The target is an SseB protein N-terminal domain-containing protein from an Erysipelotrichaceae bacterium, and the sequence used may be just one domain of it: MKKYTDSMDIRMDAKLDQLLSQRKAPLSEEGMNQVLRDLTMHLTGNTVFACAVYPKEEALSKIDIHAADIEKADVMQGNDNEKYFPVYTDIDHLKKAKPVLKIGEFIYLMDKQDILDFLNSNEKVAAAVANPMEDDLLLYRMQLQNMIQIGRDSQKR

The binder is a nanobody, numbered sequentially rather than by an antibody scheme, which starts as: EVQLQESGGGLVQAGGSLRLSCAASGSILNAILVGWYRQAPGKQREVVAVISSAGLLEYVDSVKGRFTISRDNAKNTVYLQMNSLKPEDTAVYYCNVLLNYYTGEEEWGKGTLVTVSS

Predicted structure:
Amino acid sequence: MKKYTDSMDIRMDAKLDQLLSQRKAPLSEEGMNQVLRDLTMHLTGNTVFACAVYPKEEALSKIDIHAADIEKADVMQGNDNEKYFPVYTDIDHLKKAKPVLKIGEFIYLMDKQDILDFLNSNEKVAAAVANPMEDDLLLYRMQLQNMIQIGRDSQKR
Amino acid sequence: EVQLQESGGGLVQAGGSLRLSCAASGSILNAILVGWYRQAPGKQREVVAVISSAGLLEYVDSVKGRFTISRDNAKNTVYLQMNSLKPEDTAVYYCNVLLNYYTGEEEWGKGTLVTVSS
């Protein structure tokens, strides 16, 4: 996963934004099922998320790190007594939620494998949540594994 | 169209507890955010507690550990359990539902007064 800096030009995923907006609209059961299929298929691609984490001290000089280089992250509490790792579909969503980063906190661009590796290293965290308090898209380990496998199969050689 | 009605406000001694209820006239299951706001005399309205469609919780720092938001989807009702009340919690408490993030479509209740005496 790469460290984000304000000099980076990060392209917005307009299709993901459209699908997430449709998911929140009043739809028939069939229409909702179609939106969920389209969203899942889109997420099988090369989707990256902006994530705020606290890297380990020895990793602070690195631009490219792995889940093992992460000390911790701020997680959200659910009404089910579970904890959720916030991830954001773009920098703007993250900056709205965290306008000021804490000392030792940095933004990294994480793909699905990076997020899955983080969750597997943090067993008390139930899932990632994309654009929490807005889109509230939950990404569980099994869903991430399935999307990664589908994306891998469609890219055969 | 959703209409909101708060109840459970009143006068309570510092250290006491109150439970606010917000009854919705229709389903709030699809609401993006459901929550409680408060406005003290001479102050701006502030967020107290919100619960998202996926059940994620946020509280203003001054009420963390003392207040608990919950909802009963079968009754279309949102609750605020307020424990260890302080005079600074004195305000009119409003229920709000956010129905559309982009248009800002939302509904407010009429409010219920909570007075905490020292």

The site on the target combines a stretch of accessible backbone (Gln77 to Asn79), a hydrophobic patch (Met76, Tyr84, Val129, Pro132 and Met133), an acidic loop (Glu134 to Asp136) and a helix bearing Asp17, Ser21 and Lys24. The nanobody meets it mostly through CDR2. All structures and outcomes here are computed, with a score of the predicted interface standing in for any assay. Each step applies one or more swaps to the running best.

The first step swaps Leu57 to Thr in CDR2, and predicted binding is far weaker. Leucine makes a backbone-to-backbone hydrogen bond with the target's Gln77 and lies against Gly78 and Asn79. The threonine variant cannot be placed reliably, perhaps because its shorter, more polar side chain covers this stretch poorly.

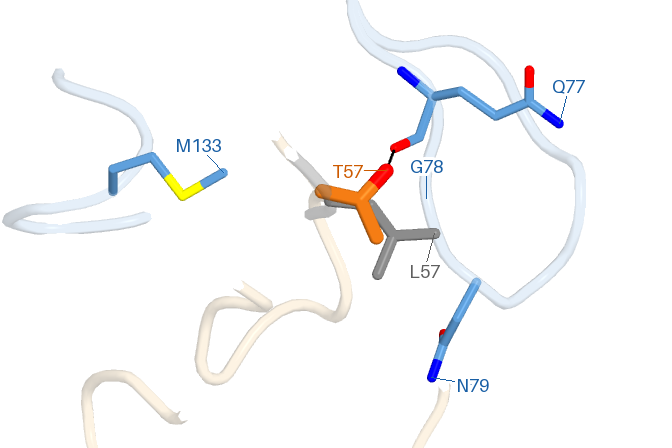
Leu57 to Thr, with the old side chain in gray, the new one in orange, and the target's Gln77, Gly78, Asn79 and Met133 in blue. In every panel, a dashed line is a polar contact in that particular model; the text follows the consensus of the predictions, so the two can differ.

Swapping Tyr101 to Thr in CDR3 is predicted to be tolerated, without displacing the running best. Tyrosine rests on the target's Glu134, whereas threonine only grazes Lys24, so the ring seems to contribute little.

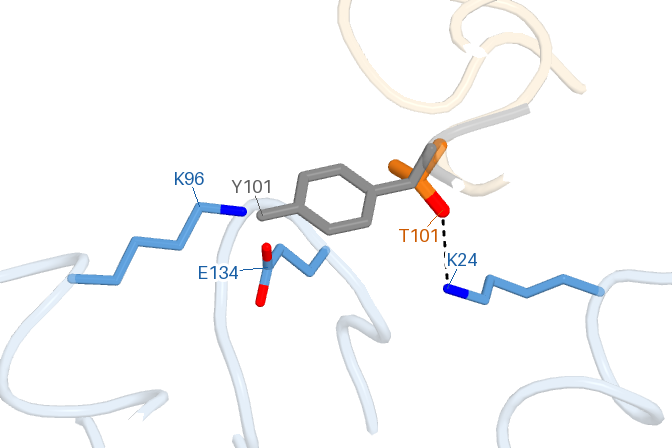
Tyr101 to Thr, with the target's Lys24, Lys96 and Glu134.

For Ala54 to Gln in CDR2, the predicted effect is negative. Alanine hydrogen-bonds through its backbone to the target's Asp136 and fits against that residue and Leu138. With glutamine, the binding mode becomes uncertain; a longer side chain may be hard to accommodate in the loop as it stands.

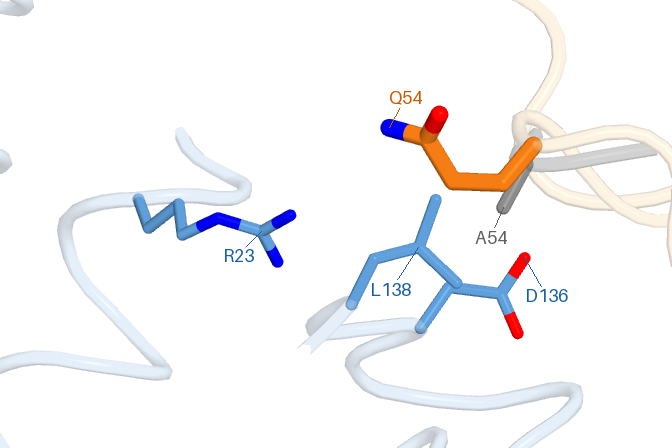
Ala54 to Gln, with the target's Arg23, Asp136 and Leu138.

The next step combines Ser52 to Thr, Leu57 to Phe and Glu58 to Tyr, and is predicted to be severely damaging. The original CDR2 residues hydrogen-bond to the target's Asp136 and Gln77 and cover both Met76 and Met133. No dependable complex emerges for the variant. Added bulk may crowd the interface, but no single swap can be blamed.

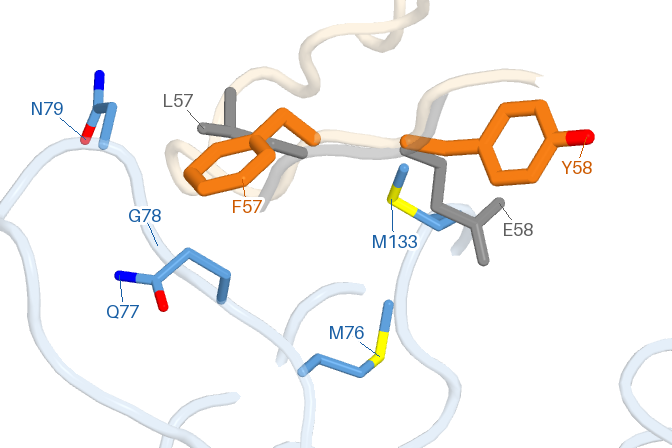
Glu58 to Tyr and Leu57 to Phe, laid onto the earlier design's pose, with the target's Met76 to Asn79 and Met133.

Together, Leu33 to Val in CDR1 and Tyr101 to Thr and Tyr102 to Arg in CDR3 are predicted to be advantageous, and all three enter the running best. Val33 and Thr101 keep their predecessors' contacts with the target's Met133 and Glu134, respectively. Arg102 still leans on the target's Ser21, but trades tyrosine's hydrogen bond there for salt bridges with Asp17 and Asp135. A positive charge between two carboxylates is a plausible source of the gain, although that swap is not tested alone.

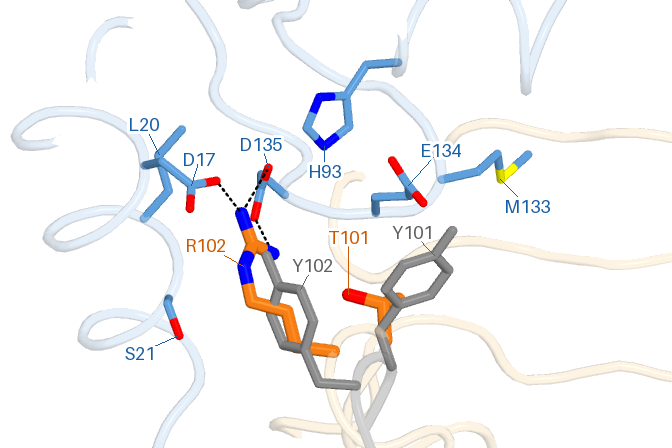
Tyr102 to Arg and Tyr101 to Thr, with target residues including Asp17, Ser21, Glu134 and Asp135.

Changing Gly55 to Leu in CDR2 gives a design that is far inferior by the score. The backbone hydrogen bond with the target's Asn79 survives, and leucine adds packing there, so the contacts do not explain the loss. The loop may need a backbone conformation that glycine adopts most easily.

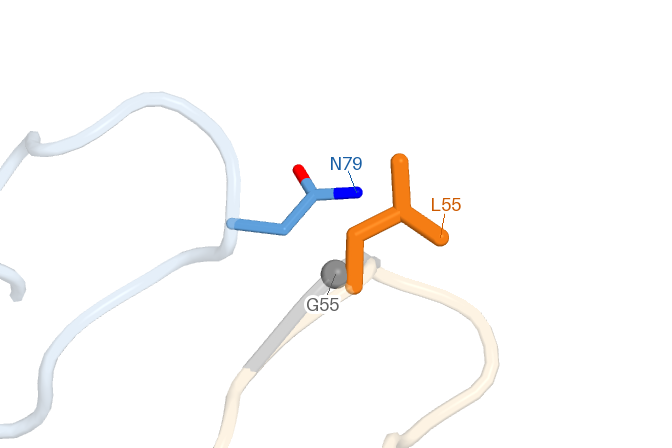
Gly55 to Leu, beside the target's Asn79.

With Ile32 to Thr in CDR1, predicted binding is stronger, and the swap is kept. Isoleucine touches the target's Lys24 and Glu134, while threonine touches only Glu134. A smaller, polar side chain may suit these charged surroundings better than a hydrocarbon does.

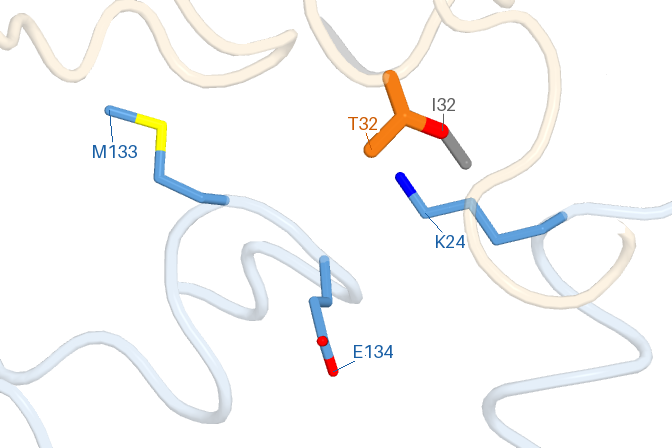
Ile32 to Thr, with the target's Lys24, Met133 and Glu134.

A step joining Val33 to Ile, Ile51 to Ala and Thr101 to Arg has a strongly negative predicted effect. These positions, one in each CDR, previously meet the target's Met133, Asn79 and Glu134, respectively. The variant has no trustworthy placement, so the effect of trimming position 51 cannot be separated from that of enlarging the others.

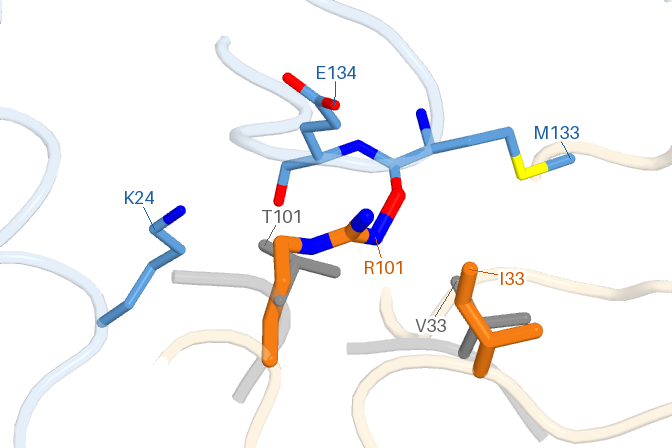
Thr101 to Arg and Val33 to Ile, with the target's Lys24, Met133 and Glu134.

Gly55 to Pro is predicted to be highly damaging. Proline keeps the backbone bond with the target's Asn79 and packs against it, while the binder's Thr101 and Arg102 gain hydrogen bonds to the target backbone. Within CDR2, however, Ser53 loses its hydrogen bond to the target's Lys24, and Ala54 parts from Leu138. Like the leucine result, this suggests that glycine lets the loop take its preferred shape.

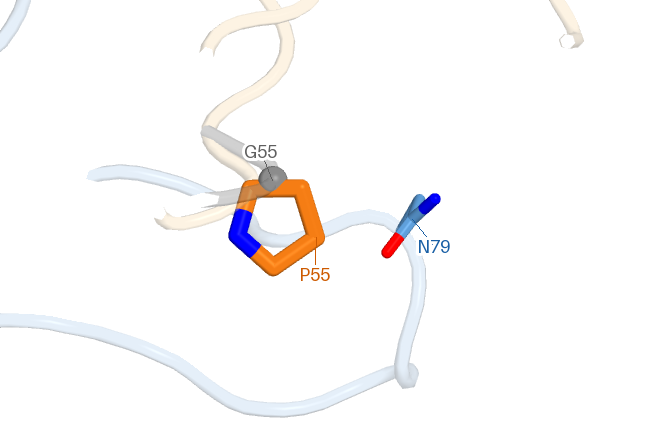
Gly55 to Pro, beside the target's Asn79.

Swapping Leu57 to Tyr makes predicted binding much weaker. Tyrosine retains leucine's contacts and adds packing on the target's Gln77. Nearby, though, the binder's Ser53 loses its bond to Lys24 and its backbone bond to Asp136, and Ala54 leaves the target's Leu138. The larger ring appears to fit at the expense of the rest of CDR2.

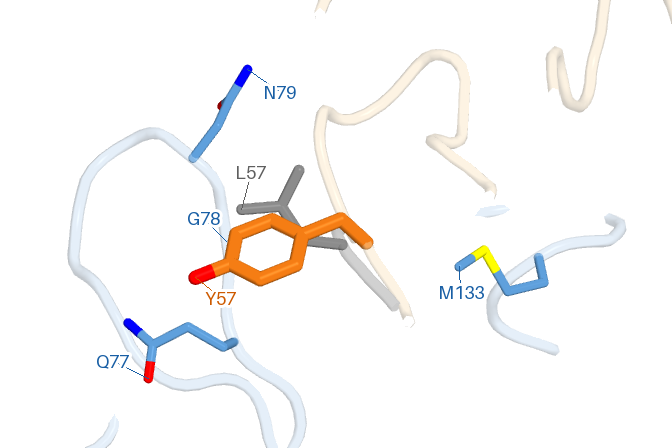
Leu57 to Tyr, with the target's Gln77, Gly78, Asn79 and Met133.

Leu99 to Trp in CDR3 is superior by the score and joins the running best. Neither residue makes a lasting contact with the target, so the contacts offer no explanation. Tryptophan might help steady the binder's own loop.

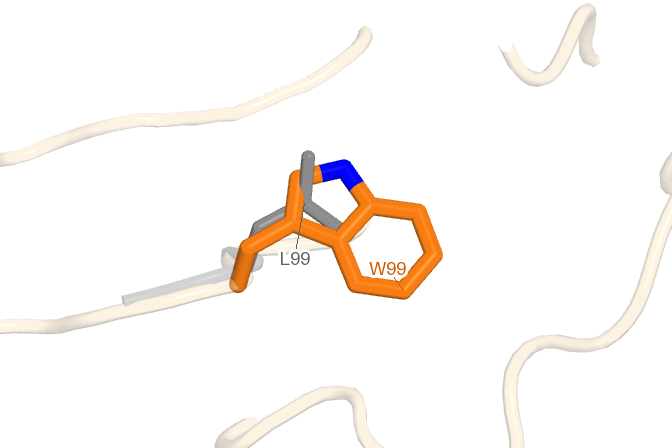
Leu99 to Trp, with no target residue close enough to draw.

Val34 to Leu in CDR1 leaves predicted binding about the same and is not retained. Neither side chain engages the target consistently, which fits a neutral result for this conservative swap.

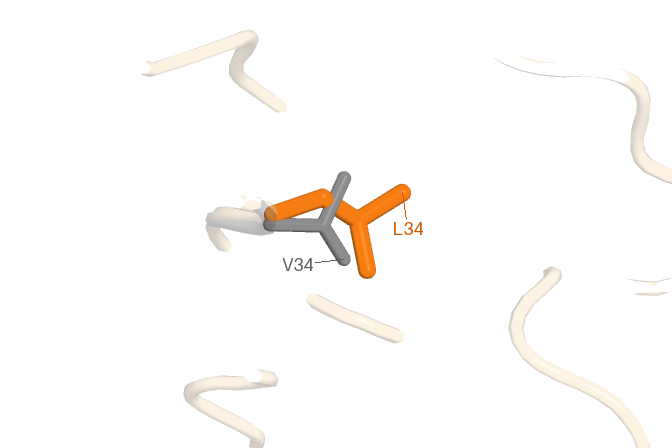
Val34 to Leu, with no target residue within drawing range.

The predicted effect of Ser52 to Gly in CDR2 is neutral, and the running best stands. Serine packs against the target's Met133 and hydrogen-bonds to Asp136. Glycine only brushes them, and the binder's Ala54 also loses its backbone bond to Asp136. Either these contacts are dispensable or added flexibility offsets their loss.

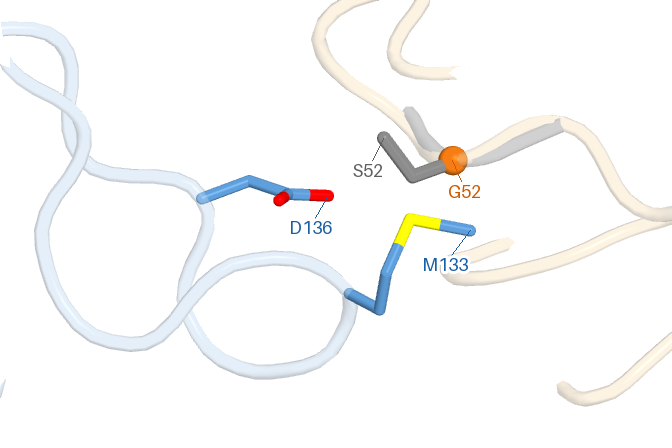
Ser52 to Gly, with the target's Met133 and Asp136.

Combining Val34 to Leu, Ser52 to Gly and Ala54 to Gln is predicted to be tolerated, though none is carried forward. Leu34 has no stable target contact, and Gly52 again makes only a glancing one. Gln54 lies against the target's Asp136 and Leu138 without alanine's backbone bond, while the binder's Leu56 gains contact with Met133. The cost of glutamine thus depends on context: Gly52 may make room for it, or the swaps adopted since its first test may cushion it.

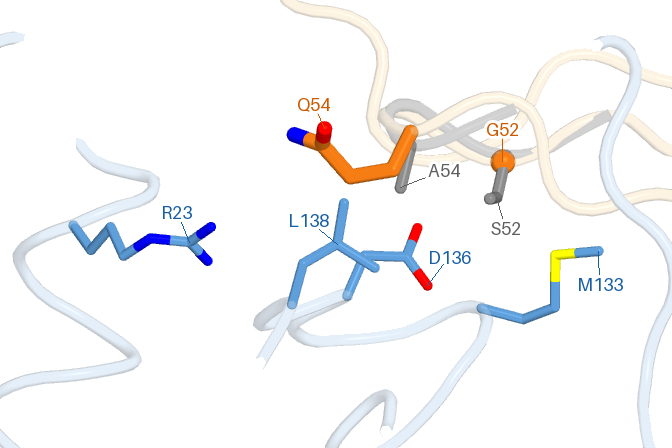
Ala54 to Gln and Ser52 to Gly, with the target's Arg23, Met133, Asp136 and Leu138.

With Leu56 to Asn in CDR2, the design is far inferior by the score. Leucine nestles among the target's Met76, Tyr84, Val129 and Pro132, whereas the variant finds no convincing binding mode. Asparagine is similar in size, so the likely problem is a polar amide in a hydrophobic patch.

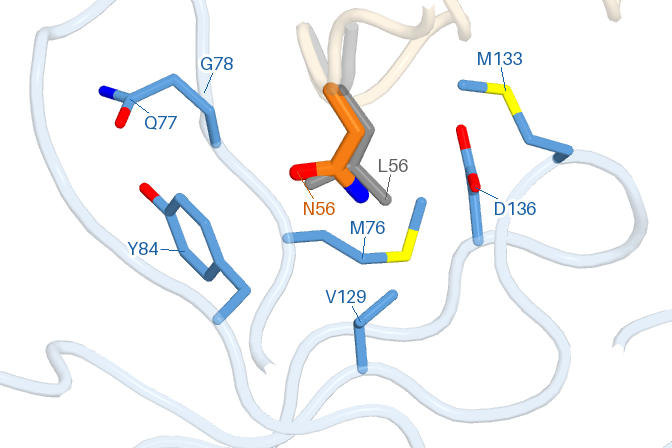
Leu56 to Asn, laid onto the earlier design's pose, with target residues including Met76, Tyr84, Val129 and Met133.

Made together, Thr32 to Arg, Val33 to Thr and Ser52 to Gly are predicted to be damaging. Arg32 keeps contact with the target's Glu134 and reaches Met133, but brings its positive charge close to Lys24. Thr33 still meets the target's Met133, now with a more polar side chain, and Gly52 gives up serine's hydrogen bond. Since Gly52 alone is tolerated, the CDR1 swaps are the likelier cause, through charge repulsion, poorer hydrophobic packing or both.

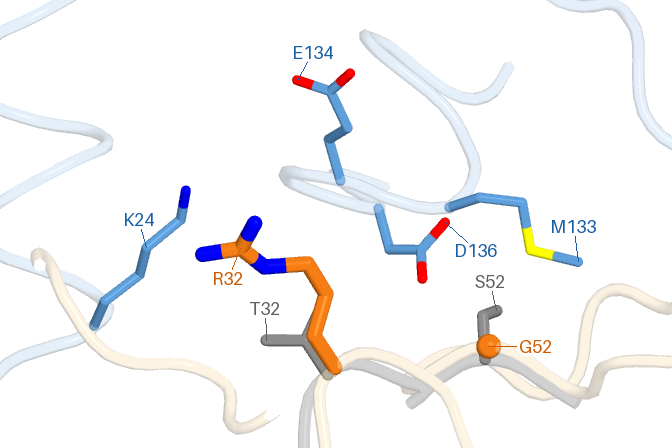
Thr32 to Arg and Ser52 to Gly, with the target's Lys24, Met133, Glu134 and Asp136.

The best design overall carries Ile32 to Thr, Leu33 to Val, Leu99 to Trp, Tyr101 to Thr and Tyr102 to Arg. Its interface is modelled with confidence, and its predicted binding is far stronger than that of the start. Its sequence is: EVQLQESGGGLVQAGGSLRLSCAASGSILNATVVGWYRQAPGKQREVVAVISSAGLLEYVDSVKGRFTISRDNAKNTVYLQMNSLKPEDTAVYYCNVLWNTRTGEEEWGKGTLVTVSS

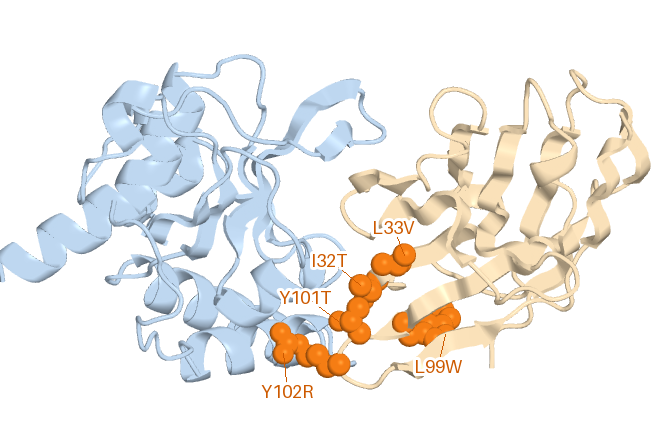
The whole final complex, with the target in pale blue, the binder in pale orange and the side chains that differ from the start as orange spheres.

Against this target, the predictions favor a binder anchored by the original CDR2. Leu56 supplies a hydrophobic side chain for the patch around the target's Met76 and Tyr84, while Gly55 and Leu57 pair with the target backbone at Asn79 and Gln77. The small residues at binder positions 52 to 54 hold the target's Asp136, with room for glycine at 52 and, only in some contexts, glutamine at 54.

Around this core, the predictions favor a small polar residue at 32, a compact hydrophobic one at 33, and arginine at 102 between the target's Asp17 and Asp135, the latter two supported only as part of a combination. Tryptophan is preferred to leucine at 99 despite lacking a steady target contact, and 101 needs no aromatic ring. They disfavor replacing Gly55, making 56 polar, and putting threonine or tyrosine at 57. More tentatively, they also argue against a positive charge at 32, close to the target's Lys24.